The target is a putative bacterial pterin-4-alpha-carbinolamine dehydratase: MLDELRCEACSAGAIGLTSEEQQQLLSELDGWALIHRDGIAQLEKRYRFKNFKQAWAFSNQIAELAEQEFHHPAILLEWGNVTVTWWSHSIKGLHKNDFICAAKCDALT

The starting binder is a nanobody: QVKLQQSGGGLVQPGGSLRLSCAASESSLIILSAGWYRQAPGNQRELVATINRRGRTKYADSVKGRFTISRDNAKNTVYLQMNNLEPGDTAVYYCNLLVVDTRGTLPFYWGQGTQVTVSS

Structure prediction before any mutation:
Amino acid sequence: MLDELRCEACSAGAIGLTSEEQQQLLSELDGWALIHRDGIAQLEKRYRFKNFKQAWAFSNQIAELAEQEFHHPAILLEWGNVTVTWWSHSIKGLHKNDFICAAKCDALT
Amino acid sequence: QVKLQQSGGGLVQPGGSLRLSCAASESSLIILSAGWYRQAPGNQRELVATINRRGRTKYADSVKGRFTISRDNAKNTVYLQMNNLEPGDTAVYYCNLLVVDTRGTLPFYWGQGTQVTVSS
């Protein structure tokens, strides 16, 4: 369901999610962690692959998704692993878009 | 305009049971997830239970084994069955619904709250 939605514009004035709202949205995802990095709430998952070529191909799919939605994650590509981290820079925290894009990442596998 | 109707609270003796209901007024909504929260006087609001779209549940440790959250998608209604109630369960209980509306947005709606009182 989340993966079927479209990201919306997120300006600096957008209302961030309460911790309760974050937990309810997180419950719709599998394997994503809610973390804090430098005081900023973020949504992170590591995907595992058999080799670098498969990981690289997946990282390119994430980048294409980010361009389609005009919302961009951190992508860490390693041999056999891709770590994807979503947050919204404009509000320095989590927005509904981060959870939508996390679900779309899962739909790629 | 979406309204949530909460019902089922009241006064009960220790060891008793209550069933809370939370119904959305608009039948075109899809409930993605729901939660029950409670707030006792002088305390912060705390999570009691959640249920996601697939029916996966999560409970606060203080209510595990005693409370059951459930949903009836045909009625756009979420329930909290509370068994073996204790005086410490006395609080105002709030439902919260994350929905997908007809525009594909993800609004959260809160119920107005219902009082549960467990006599000591």

Both chains are numbered sequentially, so the nanobody's positions follow no antibody scheme. Every structure and binding outcome here comes from prediction, and none has been measured.

The site combines the target's N-terminal residues M1, L2 and L5, a helix running from E20 to E28, the loop residue D30 just beyond it, and K96 and I100 from a later helix. The binder's CDR1 meets M1, L2, Q24 and E28, while CDR2 reaches M1 and the stretch from S27 to D30. CDR3 lies across the target's leucines, E21, Q24, K96 and I100, and framework residue Y37 touches E20 and Q24. Each variant is built on the incumbent, the best design so far, and compared with it.

The first variant combines L98F and L106D in CDR3. Binder L98 rests on target L25, while L106 sits against target L2, L5, K96 and I100 and makes a backbone hydrogen bond to K96. The predicted outcome is a large loss of affinity. The complex cannot be placed with confidence, so there are no new contacts to read. Burying a carboxylate among aliphatic side chains is probably costly, though this pair alone cannot apportion the blame.

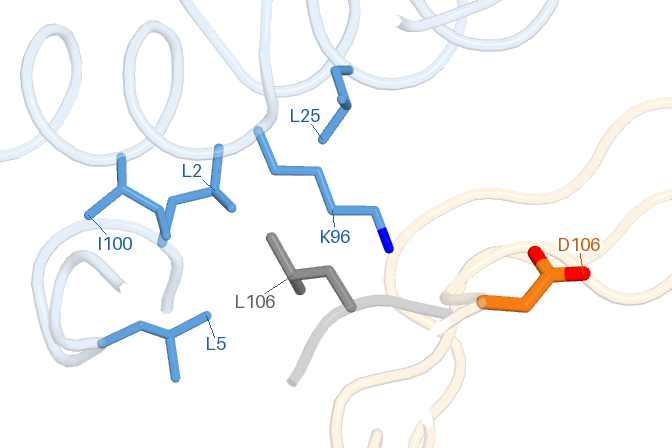
L106D, overlaid on the earlier design's pose, near target L2, L5, K96 and I100, with the old side chain gray, the new one orange and target residues blue. The close-ups each come from a single predicted structure, whose polar contacts are dashed; some don't hold up in repeat predictions, and the text doesn't count them.

F108D changes a CDR3 ring that covers target E21, Q24, L25 and K96. Predicted affinity goes down sharply, and again no reliable pose emerges. Aspartate likely gives up the ring's broad packing surface while bringing a negative charge close to E21.

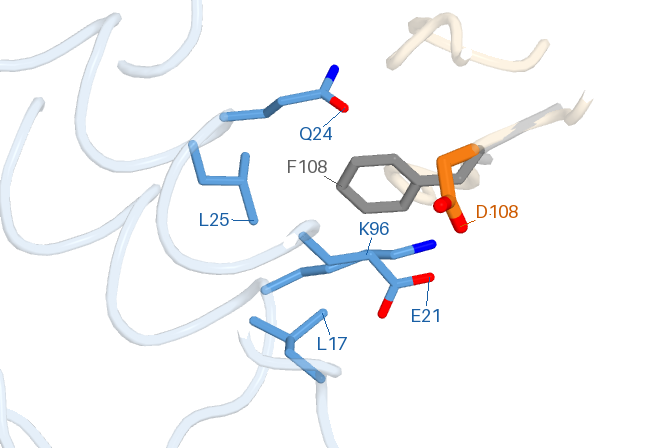
F108D, overlaid on the earlier design's pose, with target E21, Q24, L25 and K96.

L98F now comes alone, enlarging the binder leucine that lies on target L25. Modelled binding is diminished, and the pose is uncertain. Phenylalanine is still hydrophobic, so the trouble is probably its size or shape. The drop is smaller than with L106D alongside, which suggests that the aspartate did harm of its own.

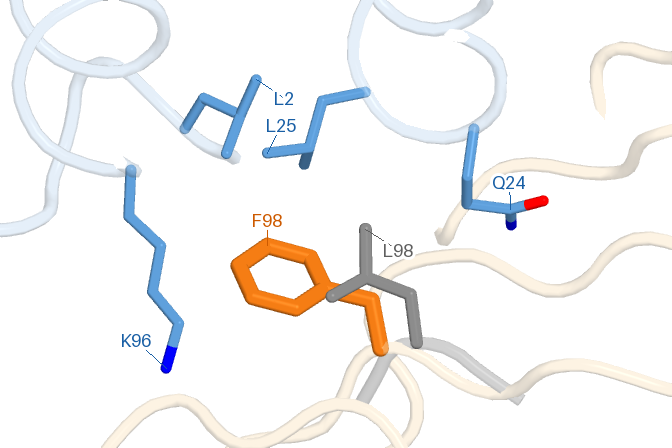
L98F with target L2, Q24, L25 and K96.

S33K replaces a small CDR1 residue that hydrogen bonds to target Q24. The binder's predicted hold becomes much looser, with no trustworthy arrangement of the two chains. Lysine might seem a good match for nearby target E28, but I suspect there is too little room for it where the serine meets the helix.

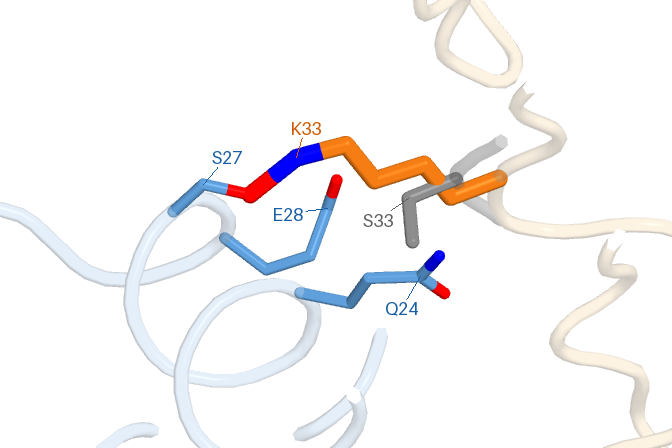
S33K with target Q24, S27 and E28.

The next variant pairs S33I with R54E, changing the serine bonded to target Q24 and a CDR2 arginine that forms a salt bridge with target D30. The interaction is predicted to be strongly disfavoured, and the docking is left unresolved. Either edit could account for that: isoleucine adds bulk and removes a hydroxyl, while glutamate puts like charges face to face.

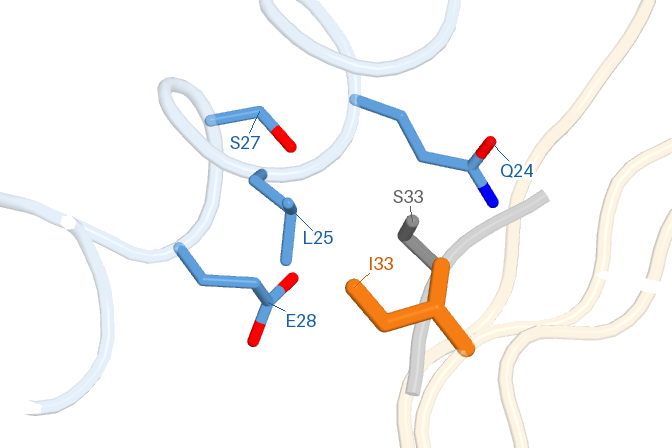
S33I with target Q24, L25, S27 and E28.

R53S shortens a CDR2 residue that leans on target M1 and hydrogen bonds to target E28 through its backbone. Against the incumbent, the computed binding outcome is a gain. The serine keeps the backbone bond and adds a side-chain hydrogen bond to E28, although both it and binder I30 are now off M1. The arginine had no salt bridge to lose, and a short, well-placed hydroxyl seems to serve E28 better. R53S is carried forward.

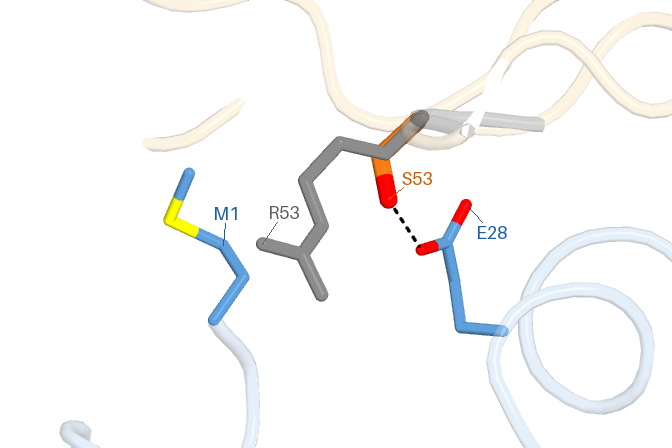
R53S with target M1 and E28.

L32Y alters a CDR1 leucine that, in the new incumbent, touches target M1 and E28. The prediction is a loss of affinity. Tyrosine retains those contacts, reaches target L2 and hydrogen bonds to its backbone. However, binder L106 loses its packing on L2 and K96, and F108 also comes off K96. The larger ring may be winning its local contacts at the expense of how CDR3 sits.

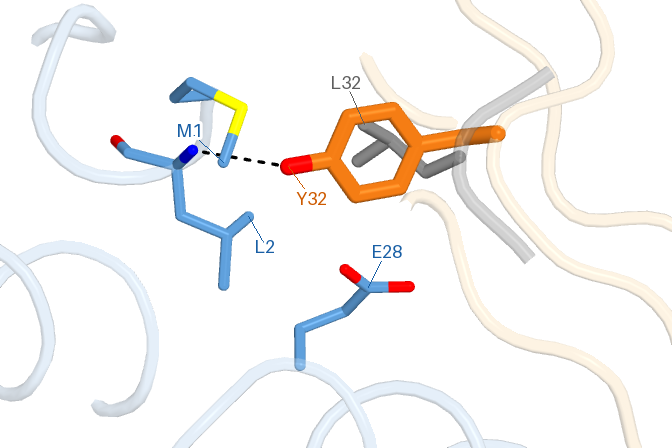
L32Y with target M1, L2 and E28.

F108H puts a smaller, more polar ring in place of the phenylalanine spanning target E21, Q24, L25 and K96. Predicted affinity goes down. Histidine keeps only E21, and binder S33 and Y37 both lose their hydrogen bonds to Q24. The phenylalanine may therefore do two jobs, covering L25 and helping to hold Q24 where its partners can reach it.

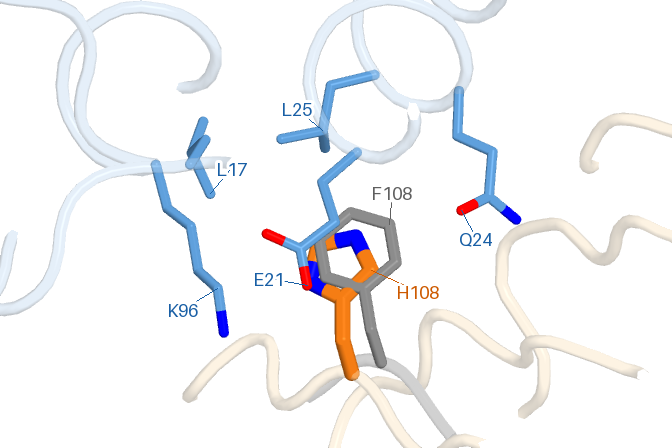
F108H with target E21, Q24, L25 and K96.

L32R offers a positive charge where the binder leucine meets target M1 and E28. Binding is diminished in the model. The arginine still lies against M1, but it loses the E28 contact and forms no salt bridge in return. A compact hydrophobic side chain apparently fits here better than a long charged one.

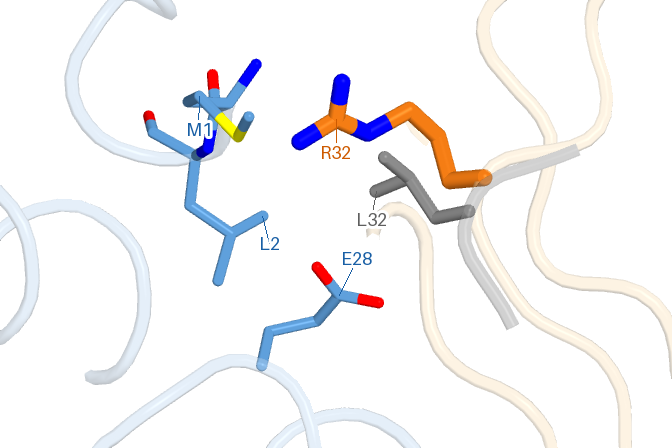
L32R with target M1, L2 and E28.

G35V and G104R together give side chains to two glycines, one in CDR1 that grazes target Q24 and one in CDR3 that grazes target L5. The predicted hold on the target is much tighter. V35 packs against Q24, while R104 lies along L5 and forms a salt bridge with target E4. Binder S33 gains a backbone hydrogen bond to Q24 and I30 returns to M1, although Y37 and N96 lose their bonds to Q24. Both edits plausibly fill unused space, but this variant cannot divide the credit. Both join the incumbent.

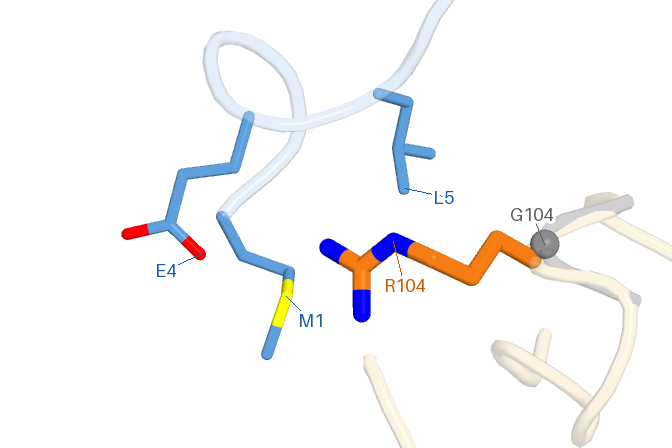
G104R with target M1, E4 and L5.

V100A trims a CDR3 valine that only brushes target M1 and L5. The interaction is expected to be disfavoured. Alanine makes no lasting contact, and new packing and a backbone hydrogen bond from binder T105 to target K96 do not make up the difference. Even lightly engaged, the valine probably helps cover the target's hydrophobic N-terminus or supports the shape of the loop.

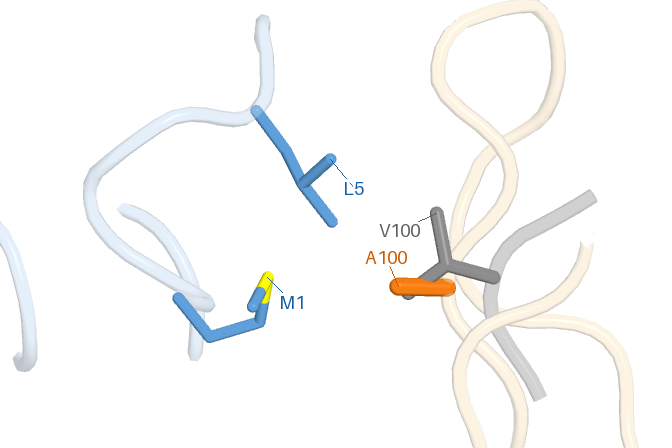
V100A with target M1 and L5.

P107D changes the proline between binder L106 and F108, which makes only glancing contact with target K96. The modelled binding outcome, relative to the incumbent, is a gain. The aspartate is just as loosely engaged with K96, and elsewhere binder L32 picks up target L2 while F108 lets go of K96. These contacts do not really explain the improvement. Longer-range attraction to the lysine or a more relaxed backbone could contribute. P107D stays in.

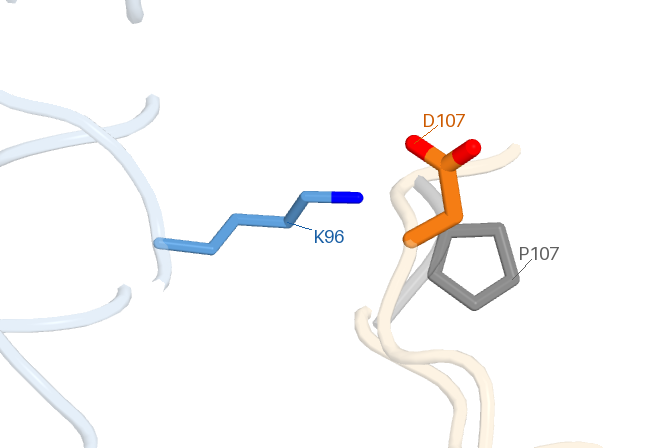
P107D with target K96.

I30M swaps one hydrophobic side chain for another at a CDR1 position resting on target M1. The predicted outcome is essentially no change in affinity. Methionine makes the same contact, suggesting that the exact shape matters little here, and the incumbent keeps its isoleucine.

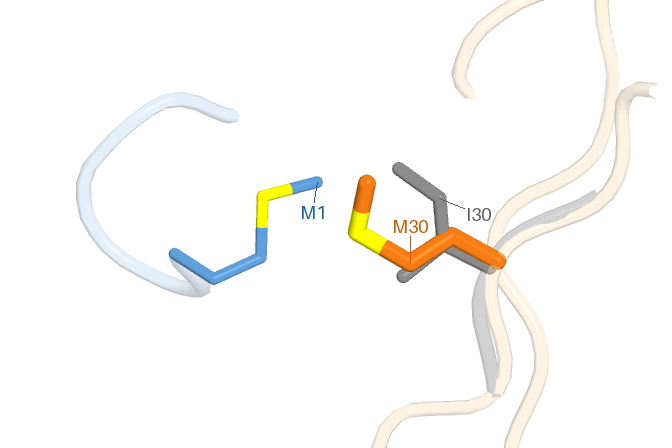
I30M with target M1.

R56Y and F108S come together, replacing a CDR2 arginine paired with target D30 and the ring over target E21, Q24 and L25. Predicted affinity falls steeply. The tyrosine finds no stable partner, and the serine scarcely reaches E21. Binder S33 loses its backbone bond to Q24, V100 leaves M1 and L106 leaves L2. New contacts elsewhere, including a backbone hydrogen bond between binder R104 and target R6, do not compensate. The other edits at 108 make the missing ring a likely contributor, while the cost of R56Y alone is unknown.

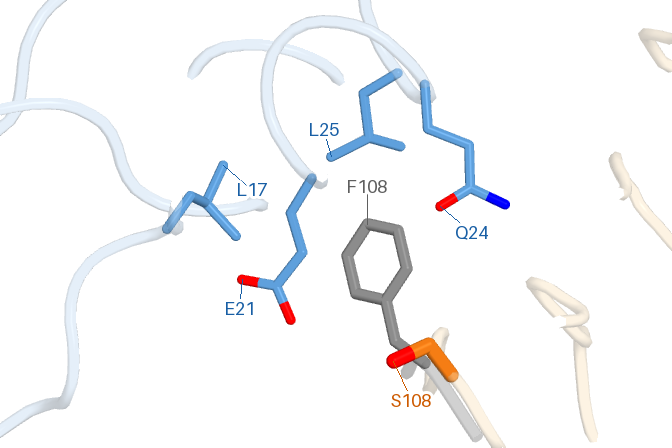
F108S with target E21, Q24 and L25.

V35A with F108L keeps both positions hydrophobic but shrinks the valine on target Q24 and the phenylalanine on target E21, Q24 and L25. Computed binding is greatly diminished. Alanine hardly reaches Q24, leucine holds only E21, and binder V100 slips off M1, although D107 now forms a salt bridge with target K96. The edits are not separated, but together they suggest that this helix face needs enough volume against it as well as nonpolar character.

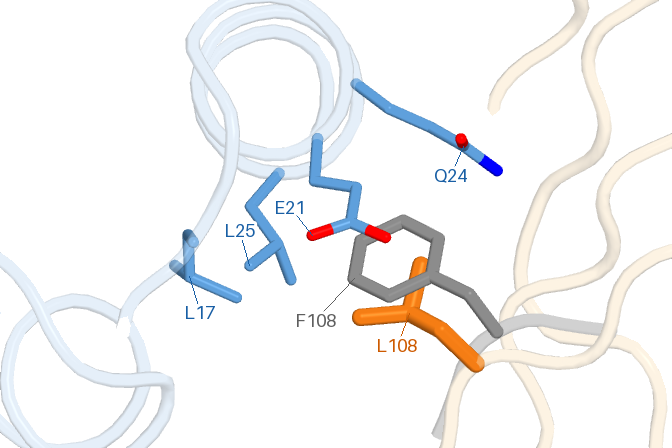
F108L with target E21, Q24 and L25.

I30N makes the binder residue on target M1 polar. The predicted hold is neither appreciably tighter nor looser, and the incumbent stands. Asparagine has no persistent contact with the target, so the packing at position 30 appears dispensable, in keeping with the neutral methionine result.

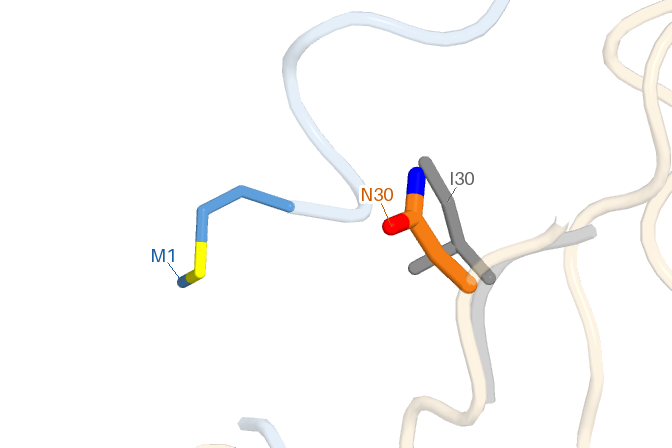
I30N with target M1.

L32R returns alongside S33T. Binder L32 now rests on target M1 and L2, and S33 bonds to target Q24 through both backbone and side chain. The interaction is predicted to be disfavoured. This time the arginine does form a salt bridge with target E28, but it gives up L2. Threonine keeps the side-chain bond and packs on Q24 and E28 while losing the backbone bond, and binder I30 and V100 both leave M1. The salt bridge seems a poor exchange for that packing. Since L32R was also unfavourable alone, little can be concluded about threonine.

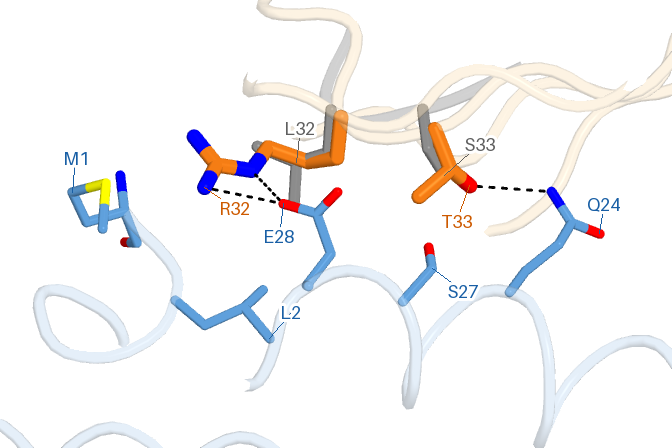
L32R and S33T with target M1, L2, Q24, S27 and E28.

V35G takes the binder valine on target Q24 back to glycine, leaving R104 in place. With the incumbent as the comparison, the predicted binding outcome is a loss. Glycine only skims Q24, and binder S33 loses its backbone bond there, even though Y37 regains its bond to Q24 and D107 pairs with target K96. This isolates a contribution from the valine, probably through filling the space beside Q24 and helping to seat CDR1. What R104 adds by itself remains open.

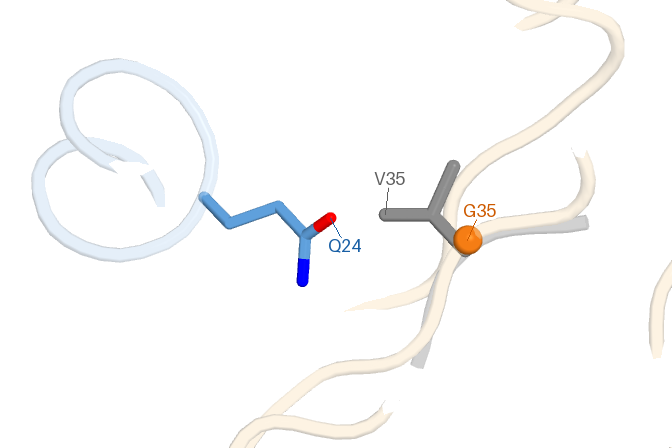
V35G with target Q24.

S28D and V100A change a CDR1 serine with no regular target contact and the CDR3 valine that now packs on target M1 and L5. The predicted outcome is a loss of affinity. The aspartate also stays clear of the target, alanine keeps L5 but loses M1, and a salt bridge between binder framework R45 and target E20 disappears. V100A was unfavourable alone in an earlier background, so it is the likelier cause.

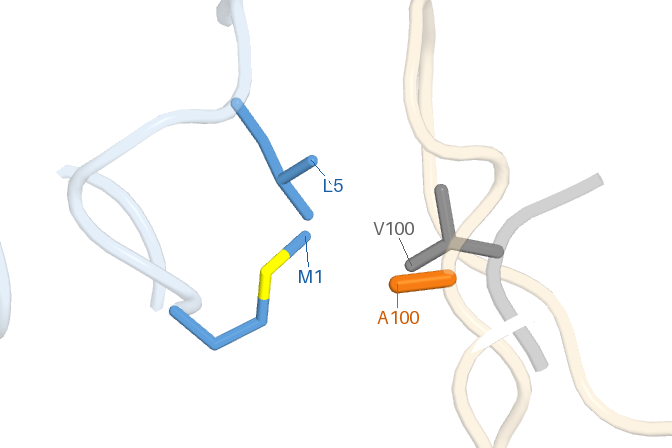
V100A with target M1 and L5.

The best design overall carries G35V, R53S, G104R and P107D. It has a confidently modelled interface and is predicted to bind far better than the starting nanobody.

Its sequence is: QVKLQQSGGGLVQPGGSLRLSCAASESSLIILSAVWYRQAPGNQRELVATINSRGRTKYADSVKGRFTISRDNAKNTVYLQMNNLEPGDTAVYYCNLLVVDTRRTLDFYWGQGTQVTVSS

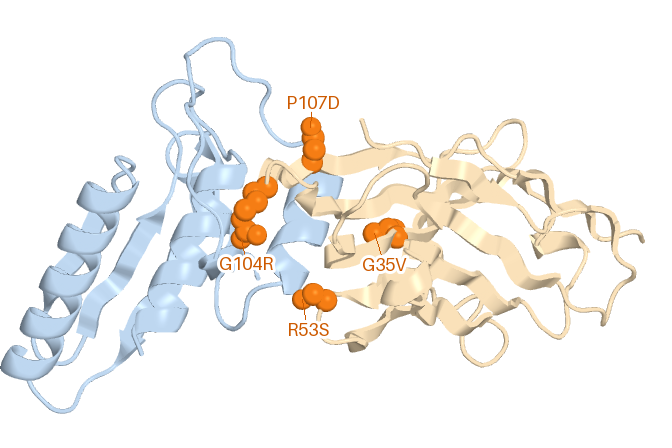
The final complex, with the target pale blue, the binder pale orange and the side chains that differ from the start shown as orange spheres.

For this target, the predictions favour close hydrophobic packing with small polar residues beside it. Binder F108 supplies a full-sized nonpolar ring over target E21, Q24 and L25, and every variant that replaces it fares worse. Leucines suit binder positions 98, on target L25, and 106, among target L2, L5, K96 and I100. Binder L32 and V100 cover the target's N-terminus, whereas position 30 tolerates either a hydrophobic or a polar side chain. Around target Q24, the preference is for valine at 35 and a small hydrogen-bonding residue at 33, and target E28 is well served by serine at 53.

Charge appears to belong around the edges. Binder R54 and R56 pair with target D30, R45 pairs with E20, and R104 lies on L5 and, in the final model, hydrogen bonds to the backbone of E4, though none of these arginines is tested alone. Aspartate is favoured over proline at 107 for reasons that remain unclear. The edits to avoid are those that put acids at 106 or 108, add bulk at 32, 33 or 98, or trim 35, 100 or 108. A new hydrogen bond or salt bridge does not rescue predicted binding in these variants when the central packing is given up.